The binder studied here covers a surface made of a helix, several strands and the adjoining loops of a bacterial YgiT-type zinc finger domain-containing protein. The surface mixes acidic side chains with hydrophobic ones, and the binder is a 126-residue nanobody. All the structures and outcomes that follow are model predictions, untested by experiment.

Target sequence: MKHCSIHGCPGEYFKQVINHLVTMSGKPVIIENVPAEVCQVCGDTLLDIETAEAIEGLLANPGQPVHTVPAYAMPEKAMAA

Starting nanobody: QVQLVESGGGLVQAGGSLRLSCAASGRTLLLTLMGWFRQAQGKEREFVATINTGDGSTYYTNSVKGRFTISRDDATNTVYLQMNSLKPEDTAIYYCAAQHRLGNGLIVDEDYYQYWGQGTQVTVSS

A model of the two together, with the target as the first chain:
Amino acid sequence: MKHCSIHGCPGEYFKQVINHLVTMSGKPVIIENVPAEVCQVCGDTLLDIETAEAIEGLLANPGQPVHTVPAYAMPEKAMAA
Amino acid sequence: QVQLVESGGGLVQAGGSLRLSCAASGRTLLLTLMGWFRQAQGKEREFVATINTGDGSTYYTNSVKGRFTISRDDATNTVYLQMNSLKPEDTAIYYCAAQHRLGNGLIVDEDYYQYWGQGTQVTVSS
Repeated sequence: MKHCSIHGCPGEYFKQVINHLVTMSGKPVIIENVPAEVCQVCGDTLLDIETAEAIEGLLANPGQPVHTVPAYAMPEKAMAA
Repeated sequence: QVQLVESGGGLVQAGGSLRLSCAASGRTLLLTLMGWFRQAQGKEREFVATINTGDGSTYYTNSVKGRFTISRDDATNTVYLQMNSLKPEDTAIYYCAAQHRLGNGLIVDEDYYQYWGQGTQVTVSS
């Protein structure tokens, strides 16, 4: 059992696979299938060293994307009538 | 593949000041949580202060609040601990520690820090 590392949080970490959103050169990029441990209460997320190094490698040299996703922008603020 | 190197320790009179530095090298892109721990002779290592570059947030143990300030220069991956109004009780080996993170968060439990420096001695005399 792995108690949450955040001061004052009574939660525990559970293993899960997450998607991580990062900004690269001003554009959003998703790193999928990241193995992590996530606190059930506060959502704090731990990475082991191997996973962190793999993410850094992807950010330095991402290669071909495995797929793409649609992106939508918030509309411009409507003018008051 | 991360190395942490502390400097700035030494002997100082009570009421004095010291500034500790910790330079990180290697794979540091996700190394956003860095902090300081200390161990006095005959005691367990204890948390002192931590900083997360994601949001700039900091956290201090109660006994150093108002006297110590943690800061970080992201361009050089160097964390600093400015120690003012030093007391004999602050005498210890000070260790820099760091963790890879995907976001915010401040951790006081040493068991979650992945990298550690060799330590620098701070001695505060009366």

Numbering runs sequentially along each chain, without an antibody scheme. At the start, the nanobody's CDR1 loop lies against the target's helix, while CDR3 stretches from that helix across the strands to the N-terminal loop. Each step mutates the nanobody and compares it with the reference, the best design so far.

For predicted binding, is the L30K/I107V/V108I/Y112V variant an upgrade or a downgrade?

Result: A large downgrade, and it is discarded. The model cannot place this variant reliably. In the reference, Leu30 rests against the target's Ala52, Ile55 and Glu56, Ile107 meets its Ser5, and Tyr112 spans its Lys2, Ser5, Tyr13 and Leu46. Val108 has no stable contact. Adding charge beside a hydrophobic patch or shrinking side chains could hurt, but these four mutations cannot be judged separately.

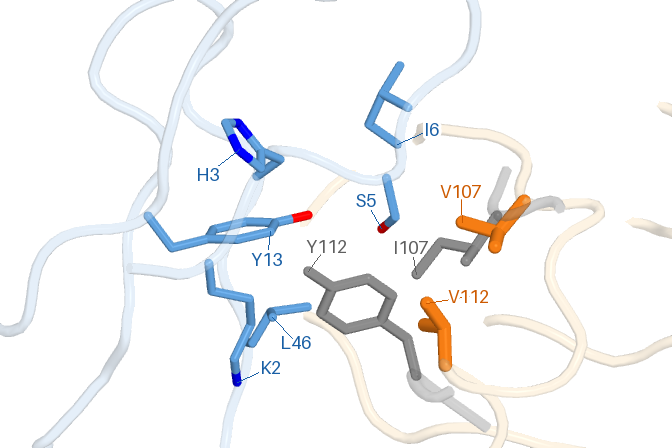
Y112V and I107V near the target's Lys2, Ser5, Tyr13 and Leu46, with old side chains gray, new ones orange and target residues blue. The close-ups each come from a single predicted structure, whose polar contacts are dashed; the text follows the consensus of the predictions, so the two can differ.

How would L29I change the binder's modelled engagement with the target?

Result: It leaves engagement about unchanged, so the reference stays. Like leucine, isoleucine at this CDR1 position touches the target's Glu56 and Leu59 and keeps a backbone hydrogen bond to Glu56. The binder's Thr28 and His100 also gain hydrogen bonds to Glu56, without evident benefit.

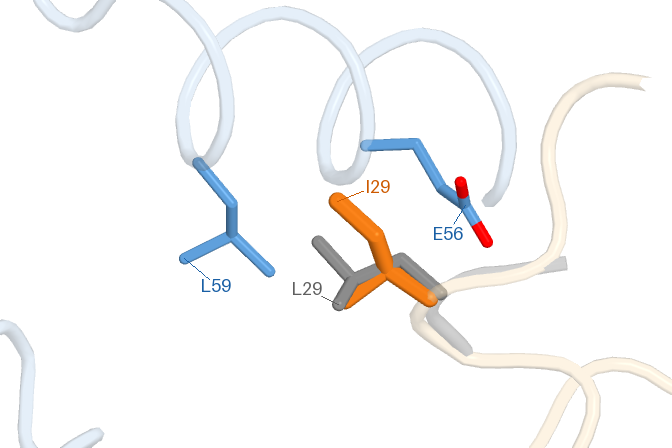
L29I with the target's Glu56 and Leu59.

Claim: the H100Y variant is predicted to bind better than the reference. Agree or disagree?

Result: Agree, and it becomes the reference. His100 in CDR3 touches only the target's Ala52, whereas tyrosine also reaches Ile49 and Glu53. The larger ring probably helps by covering more of the helix.

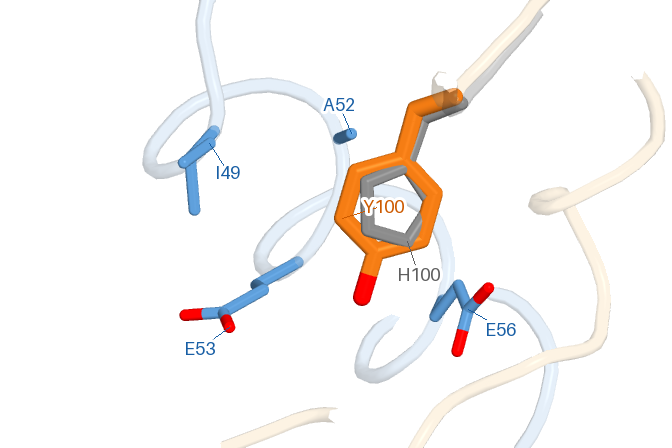
H100Y with the target's Ile49, Ala52, Glu53 and Glu56.

How does the T28H variant compare with the reference in predicted affinity?

Result: It falls short and is set aside. Either side chain at this CDR1 position merely grazes the target's Glu56. The cost may lie with its neighbours: the binder's Arg27 loses its contacts with the target's Glu53, and Leu29 no longer nestles against Glu56.

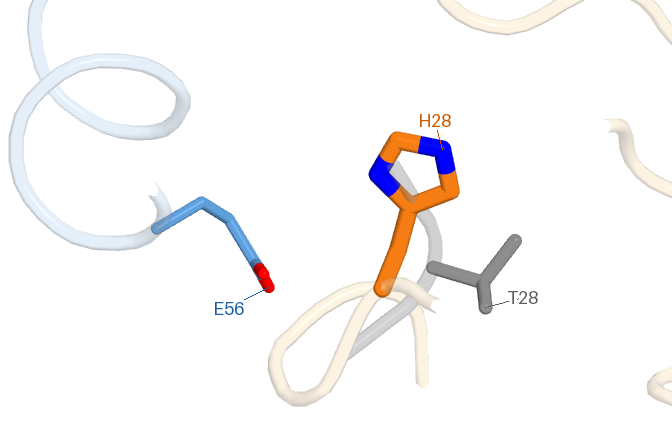
T28H with the target's Glu56.

How should we rate R101K against the reference?

Result: It is predicted to underperform by a wide margin and is dropped. Lysine keeps this CDR3 position's salt bridge to the target's Asp44, and the binder's Leu102 even gains contact with Thr45, so the contacts do not explain the loss. Arginine's broad, flat guanidinium group may offer something that positive charge alone does not.

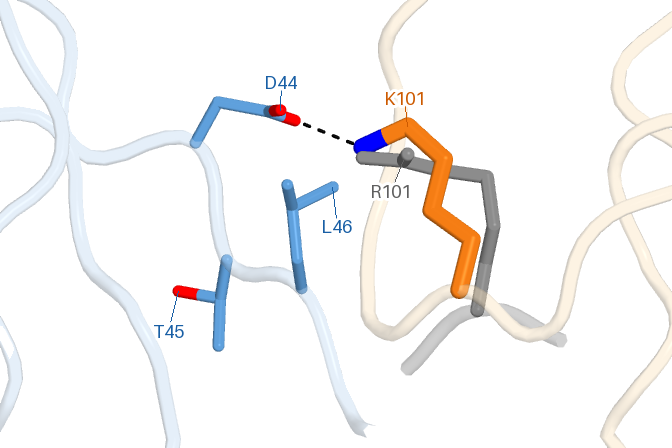
R101K with the target's Asp44, Thr45 and Leu46.

Is L102N an upgrade or a downgrade for modelled binding?

Result: A large downgrade, so leucine stays. Leu102 in CDR3 lies against the target's His20 and Leu47, and with asparagine no dependable binding arrangement emerges. The two side chains are similar in size, which suggests that this spot needs hydrophobic character.

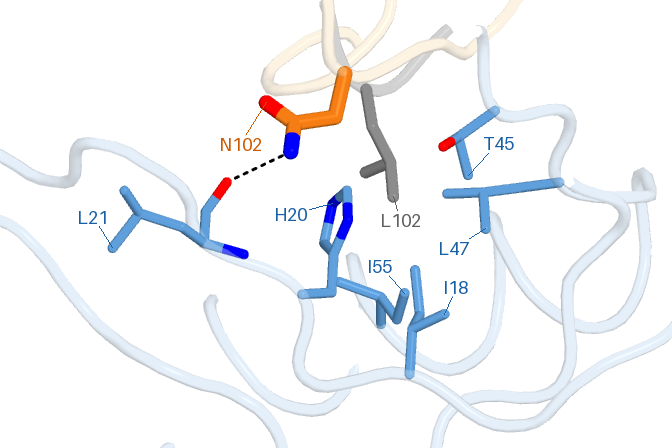
L102N with the target's Ile18, His20, Leu47 and Ile55.

What would T28H/L29I/G103T/Y115F do to predicted engagement?

Result: It strengthens engagement, and all four mutations are carried forward. His28 now lies against the target's Glu56 and hydrogen-bonds to it, while Ile29 keeps only its backbone bond there. In CDR3, Thr103 hydrogen-bonds to the target's Asp44, where glycine had no lasting contact. Phe115 stays on the target's Ile49 but lacks tyrosine's bond to Glu53, which now bonds to the binder's Tyr100 and loses touch with Arg27.

No single mutation can take the credit. T28H is unfavorable alone, so either its effect depends on context or the others outweigh it.

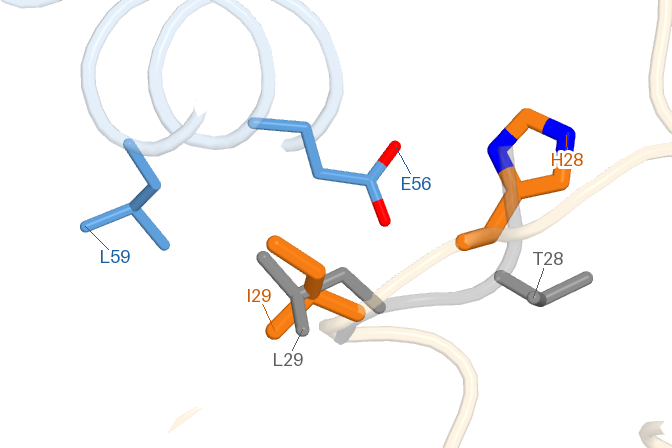
L29I and T28H with the target's Glu56 and Leu59.

Suppose someone claims that L30F improves predicted binding. Would you agree?

Result: Disagree; it is predicted to bind worse, and Leu30 is kept. Phenylalanine adds contacts with the target's His20, Val22 and Leu59 but gives up Ala52. The binder's Tyr100 also shifts its hydrogen bond from Glu53 to Glu56. Touching more residues need not mean fitting better, and the ring may be too bulky here.

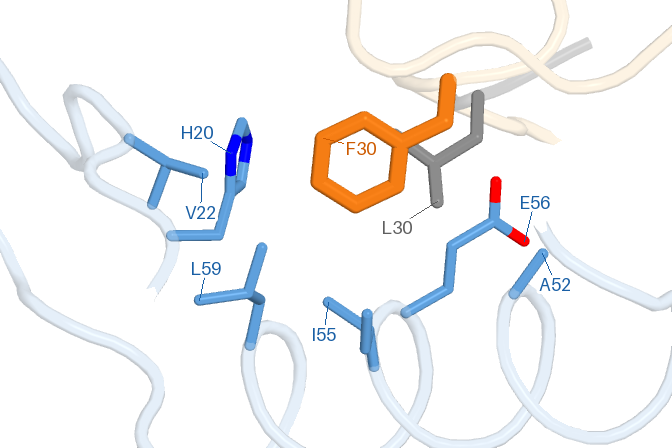
L30F with the target's His20, Val22, Ala52, Ile55, Glu56 and Leu59.

Where does the I107P variant stand in expected affinity?

Result: It matches the reference closely and is not adopted. Proline touches the target's Ser5 just as isoleucine does, so this CDR3 position seems tolerant. Elsewhere, the binder's Thr103 gains a hydrogen bond to the backbone of Thr45, while Tyr112 loses contact with Lys2.

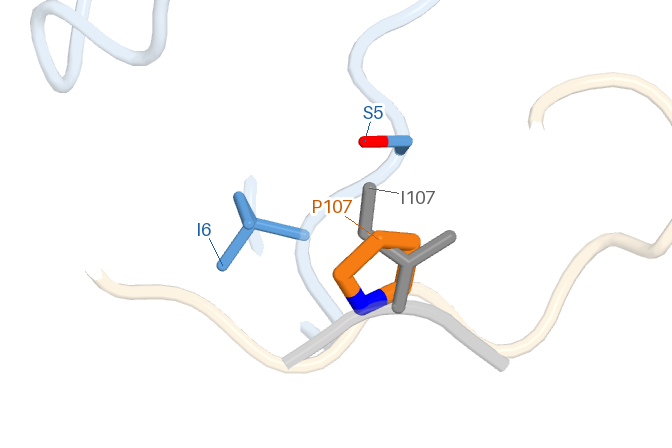
I107P with the target's Ser5 and Ile6.

What is your assessment of L30W/R101M/T103W/N104D?

Result: It is predicted to underperform the reference badly and is rejected. The model finds no convincing placement. Tryptophan may crowd the target's helix at position 30, while the CDR3 mutations remove both side chains that bond to the target's Asp44 and put a negative charge nearby. Any of these could contribute.

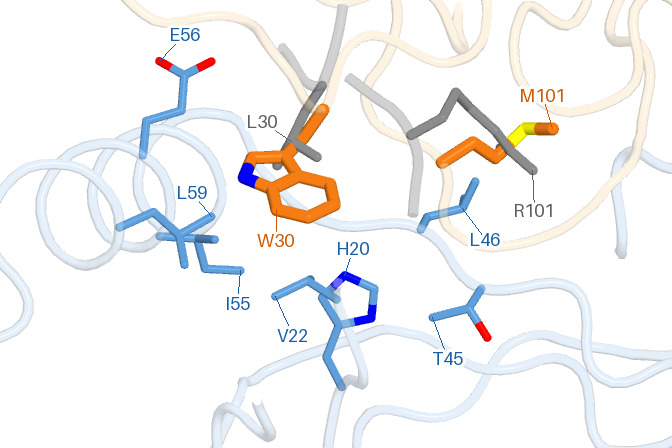
L30W and R101M with the target's His20, Thr45, Leu46, Ile55 and Glu56.

Does M34R upgrade or downgrade computed binding?

Result: Neither; it is a sideways move, and Met34 remains. Neither side chain at this CDR1 position holds a contact with the target, so the added charge apparently finds no partner.

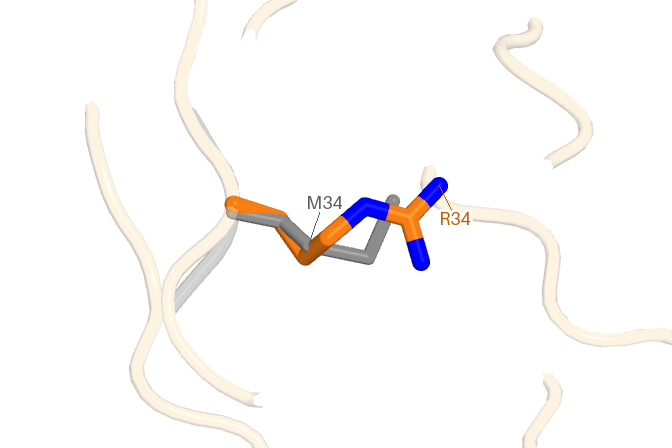
M34R, with no target residue close enough to be drawn.

How would engagement change in the model with H28T/D55G/N104D/F115Y?

Result: It weakens greatly, so the reference stands. Thr28 keeps the contacts with the target's Glu56, Tyr115 stays on Ile49, and position 55 in CDR2 remains out of contact. Asp104 loses asparagine's faint touch with the target's Ile6 and Asp44, perhaps through charge repulsion. Despite some new contacts elsewhere, the binder's Ile29 loses its backbone bond to Glu56, and Leu30 leaves Ala52 and Ile55. This displacement of CDR1 may matter, though its cause is not isolated.

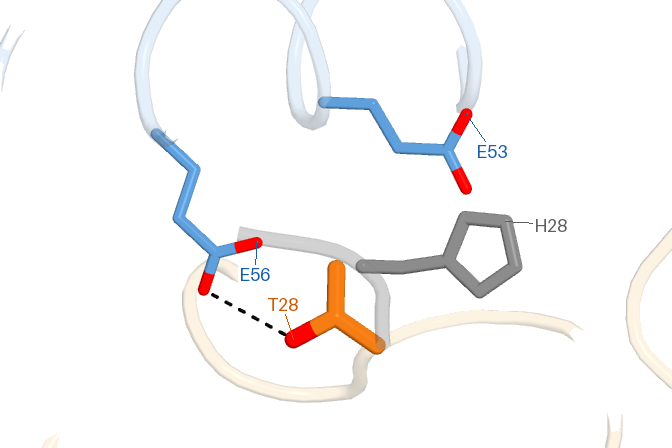
H28T with the target's Glu53 and Glu56, the old binder laid onto the new pose.

Claim: V108L gives a better predicted binder. Agree or disagree?

Result: Disagree; it is about equal, and valine is retained. Val108 in CDR3 only brushes the target's Ser5 and His7, and leucine makes no consistent contact, so little seems to be at stake.

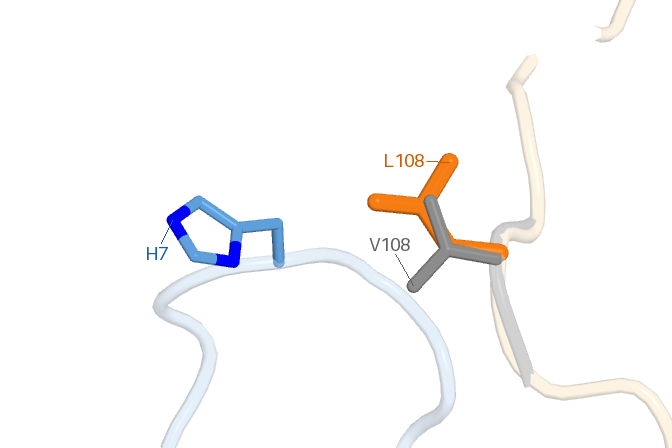
V108L with the target's His7.

How does the Q99M variant measure up in predicted affinity?

Result: It outperforms the reference and replaces it. Like glutamine, methionine at this CDR3 position only skims the target's Leu46. However, the binder's Arg101 and Thr103 gain hydrogen bonds to the backbone of the target's Thr45, and Thr103 settles against Asp44, although Tyr100 loses contact with Glu56. Methionine may act indirectly, seating the loop better along the strand.

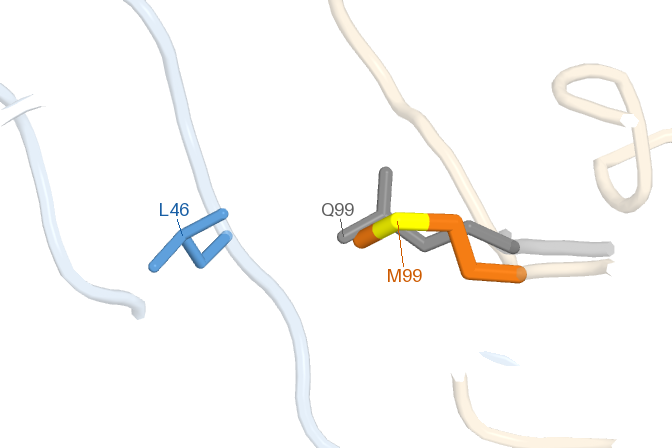
Q99M with the target's Leu46.

How would you evaluate Y112H?

Result: It is predicted to roughly match the reference, which keeps its place. Tyr112 in CDR3 touches the target's Lys2, Ser5, Tyr13 and Leu46 and hydrogen-bonds to the backbone of His3. Histidine trades all this for a hydrogen bond to Ser5, while the binder's Tyr100 regains contact with Glu56. Tyrosine's broad footprint thus appears replaceable.

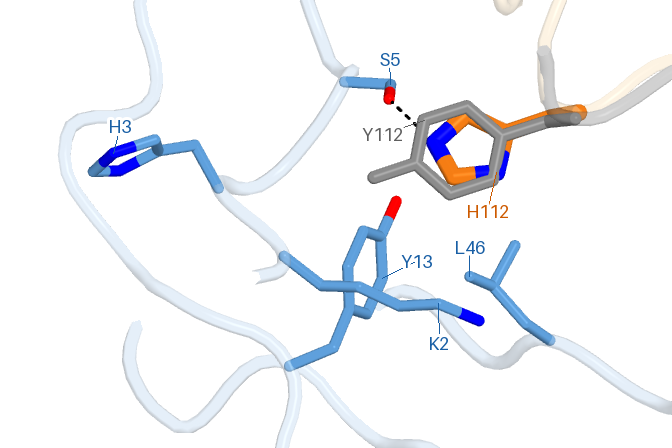
Y112H with the target's Lys2, His3, Ser5, Tyr13 and Leu46.

For predicted binding, is L31K an upgrade or a downgrade?

Result: A large downgrade, and it is not kept. Leu31 in CDR1 has only a glancing contact with the target's Glu56, and lysine forms no salt bridge in its place. The binder's Ile29 gains contact with Leu59 and Ala60, but His28 loses its hydrogen bond to Glu56, and Tyr100 exchanges Ile49 for Glu56. Leucine may support the loop's shape.

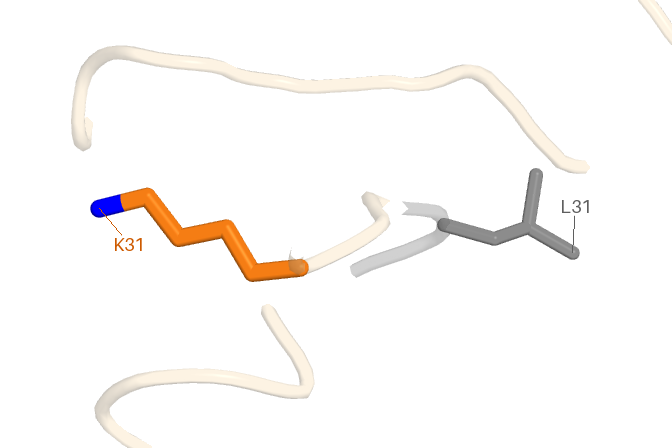
L31K, with the old binder laid onto the new pose and no target residue close enough to be drawn.

The best design overall carries T28H/L29I/Q99M/H100Y/G103T/Y115F. It is predicted to bind far better than the starting nanobody, and its interface is modelled with confidence.

Final nanobody: QVQLVESGGGLVQAGGSLRLSCAASGRHILLTLMGWFRQAQGKEREFVATINTGDGSTYYTNSVKGRFTISRDDATNTVYLQMNSLKPEDTAIYYCAAMYRLTNGLIVDEDYYQFWGQGTQVTVSS

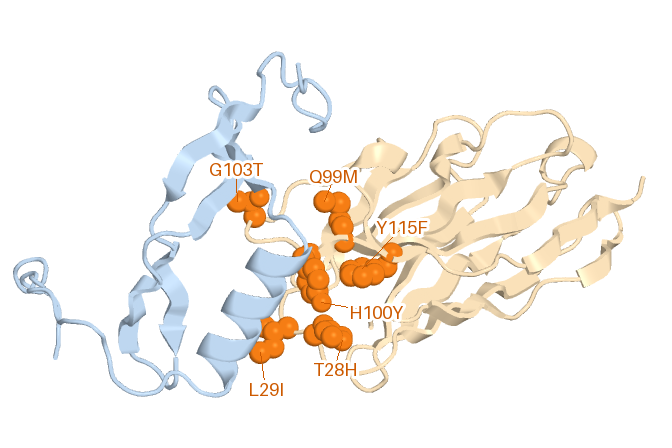
The final complex, with the target pale blue, the binder pale orange and side chains that differ from the start as orange spheres.

On the target's helix, the predictions favor leucine at binder position 30 against Ala52 and Ile55, tyrosine at 100 across Ile49, Ala52 and Glu53, and hydrogen bonds from CDR1 to Glu56. Along the strands, they favor arginine at 101 for Asp44 and hydrophobic leucine at 102 for His20 and Leu47. Methionine at 99 appears to help from behind the scenes, and threonine at 103 bonds to Asp44 and Thr45, though its own contribution is not isolated. Binder positions 34, 107, 108 and 112 tolerate the single substitutions tried, as does 29.

The predictions argue against a bulky ring at 30, a polar replacement at 102 and lysine at 31 or 101. Acidic as this surface is, they favor side chains of the right shape over simply adding positive charge.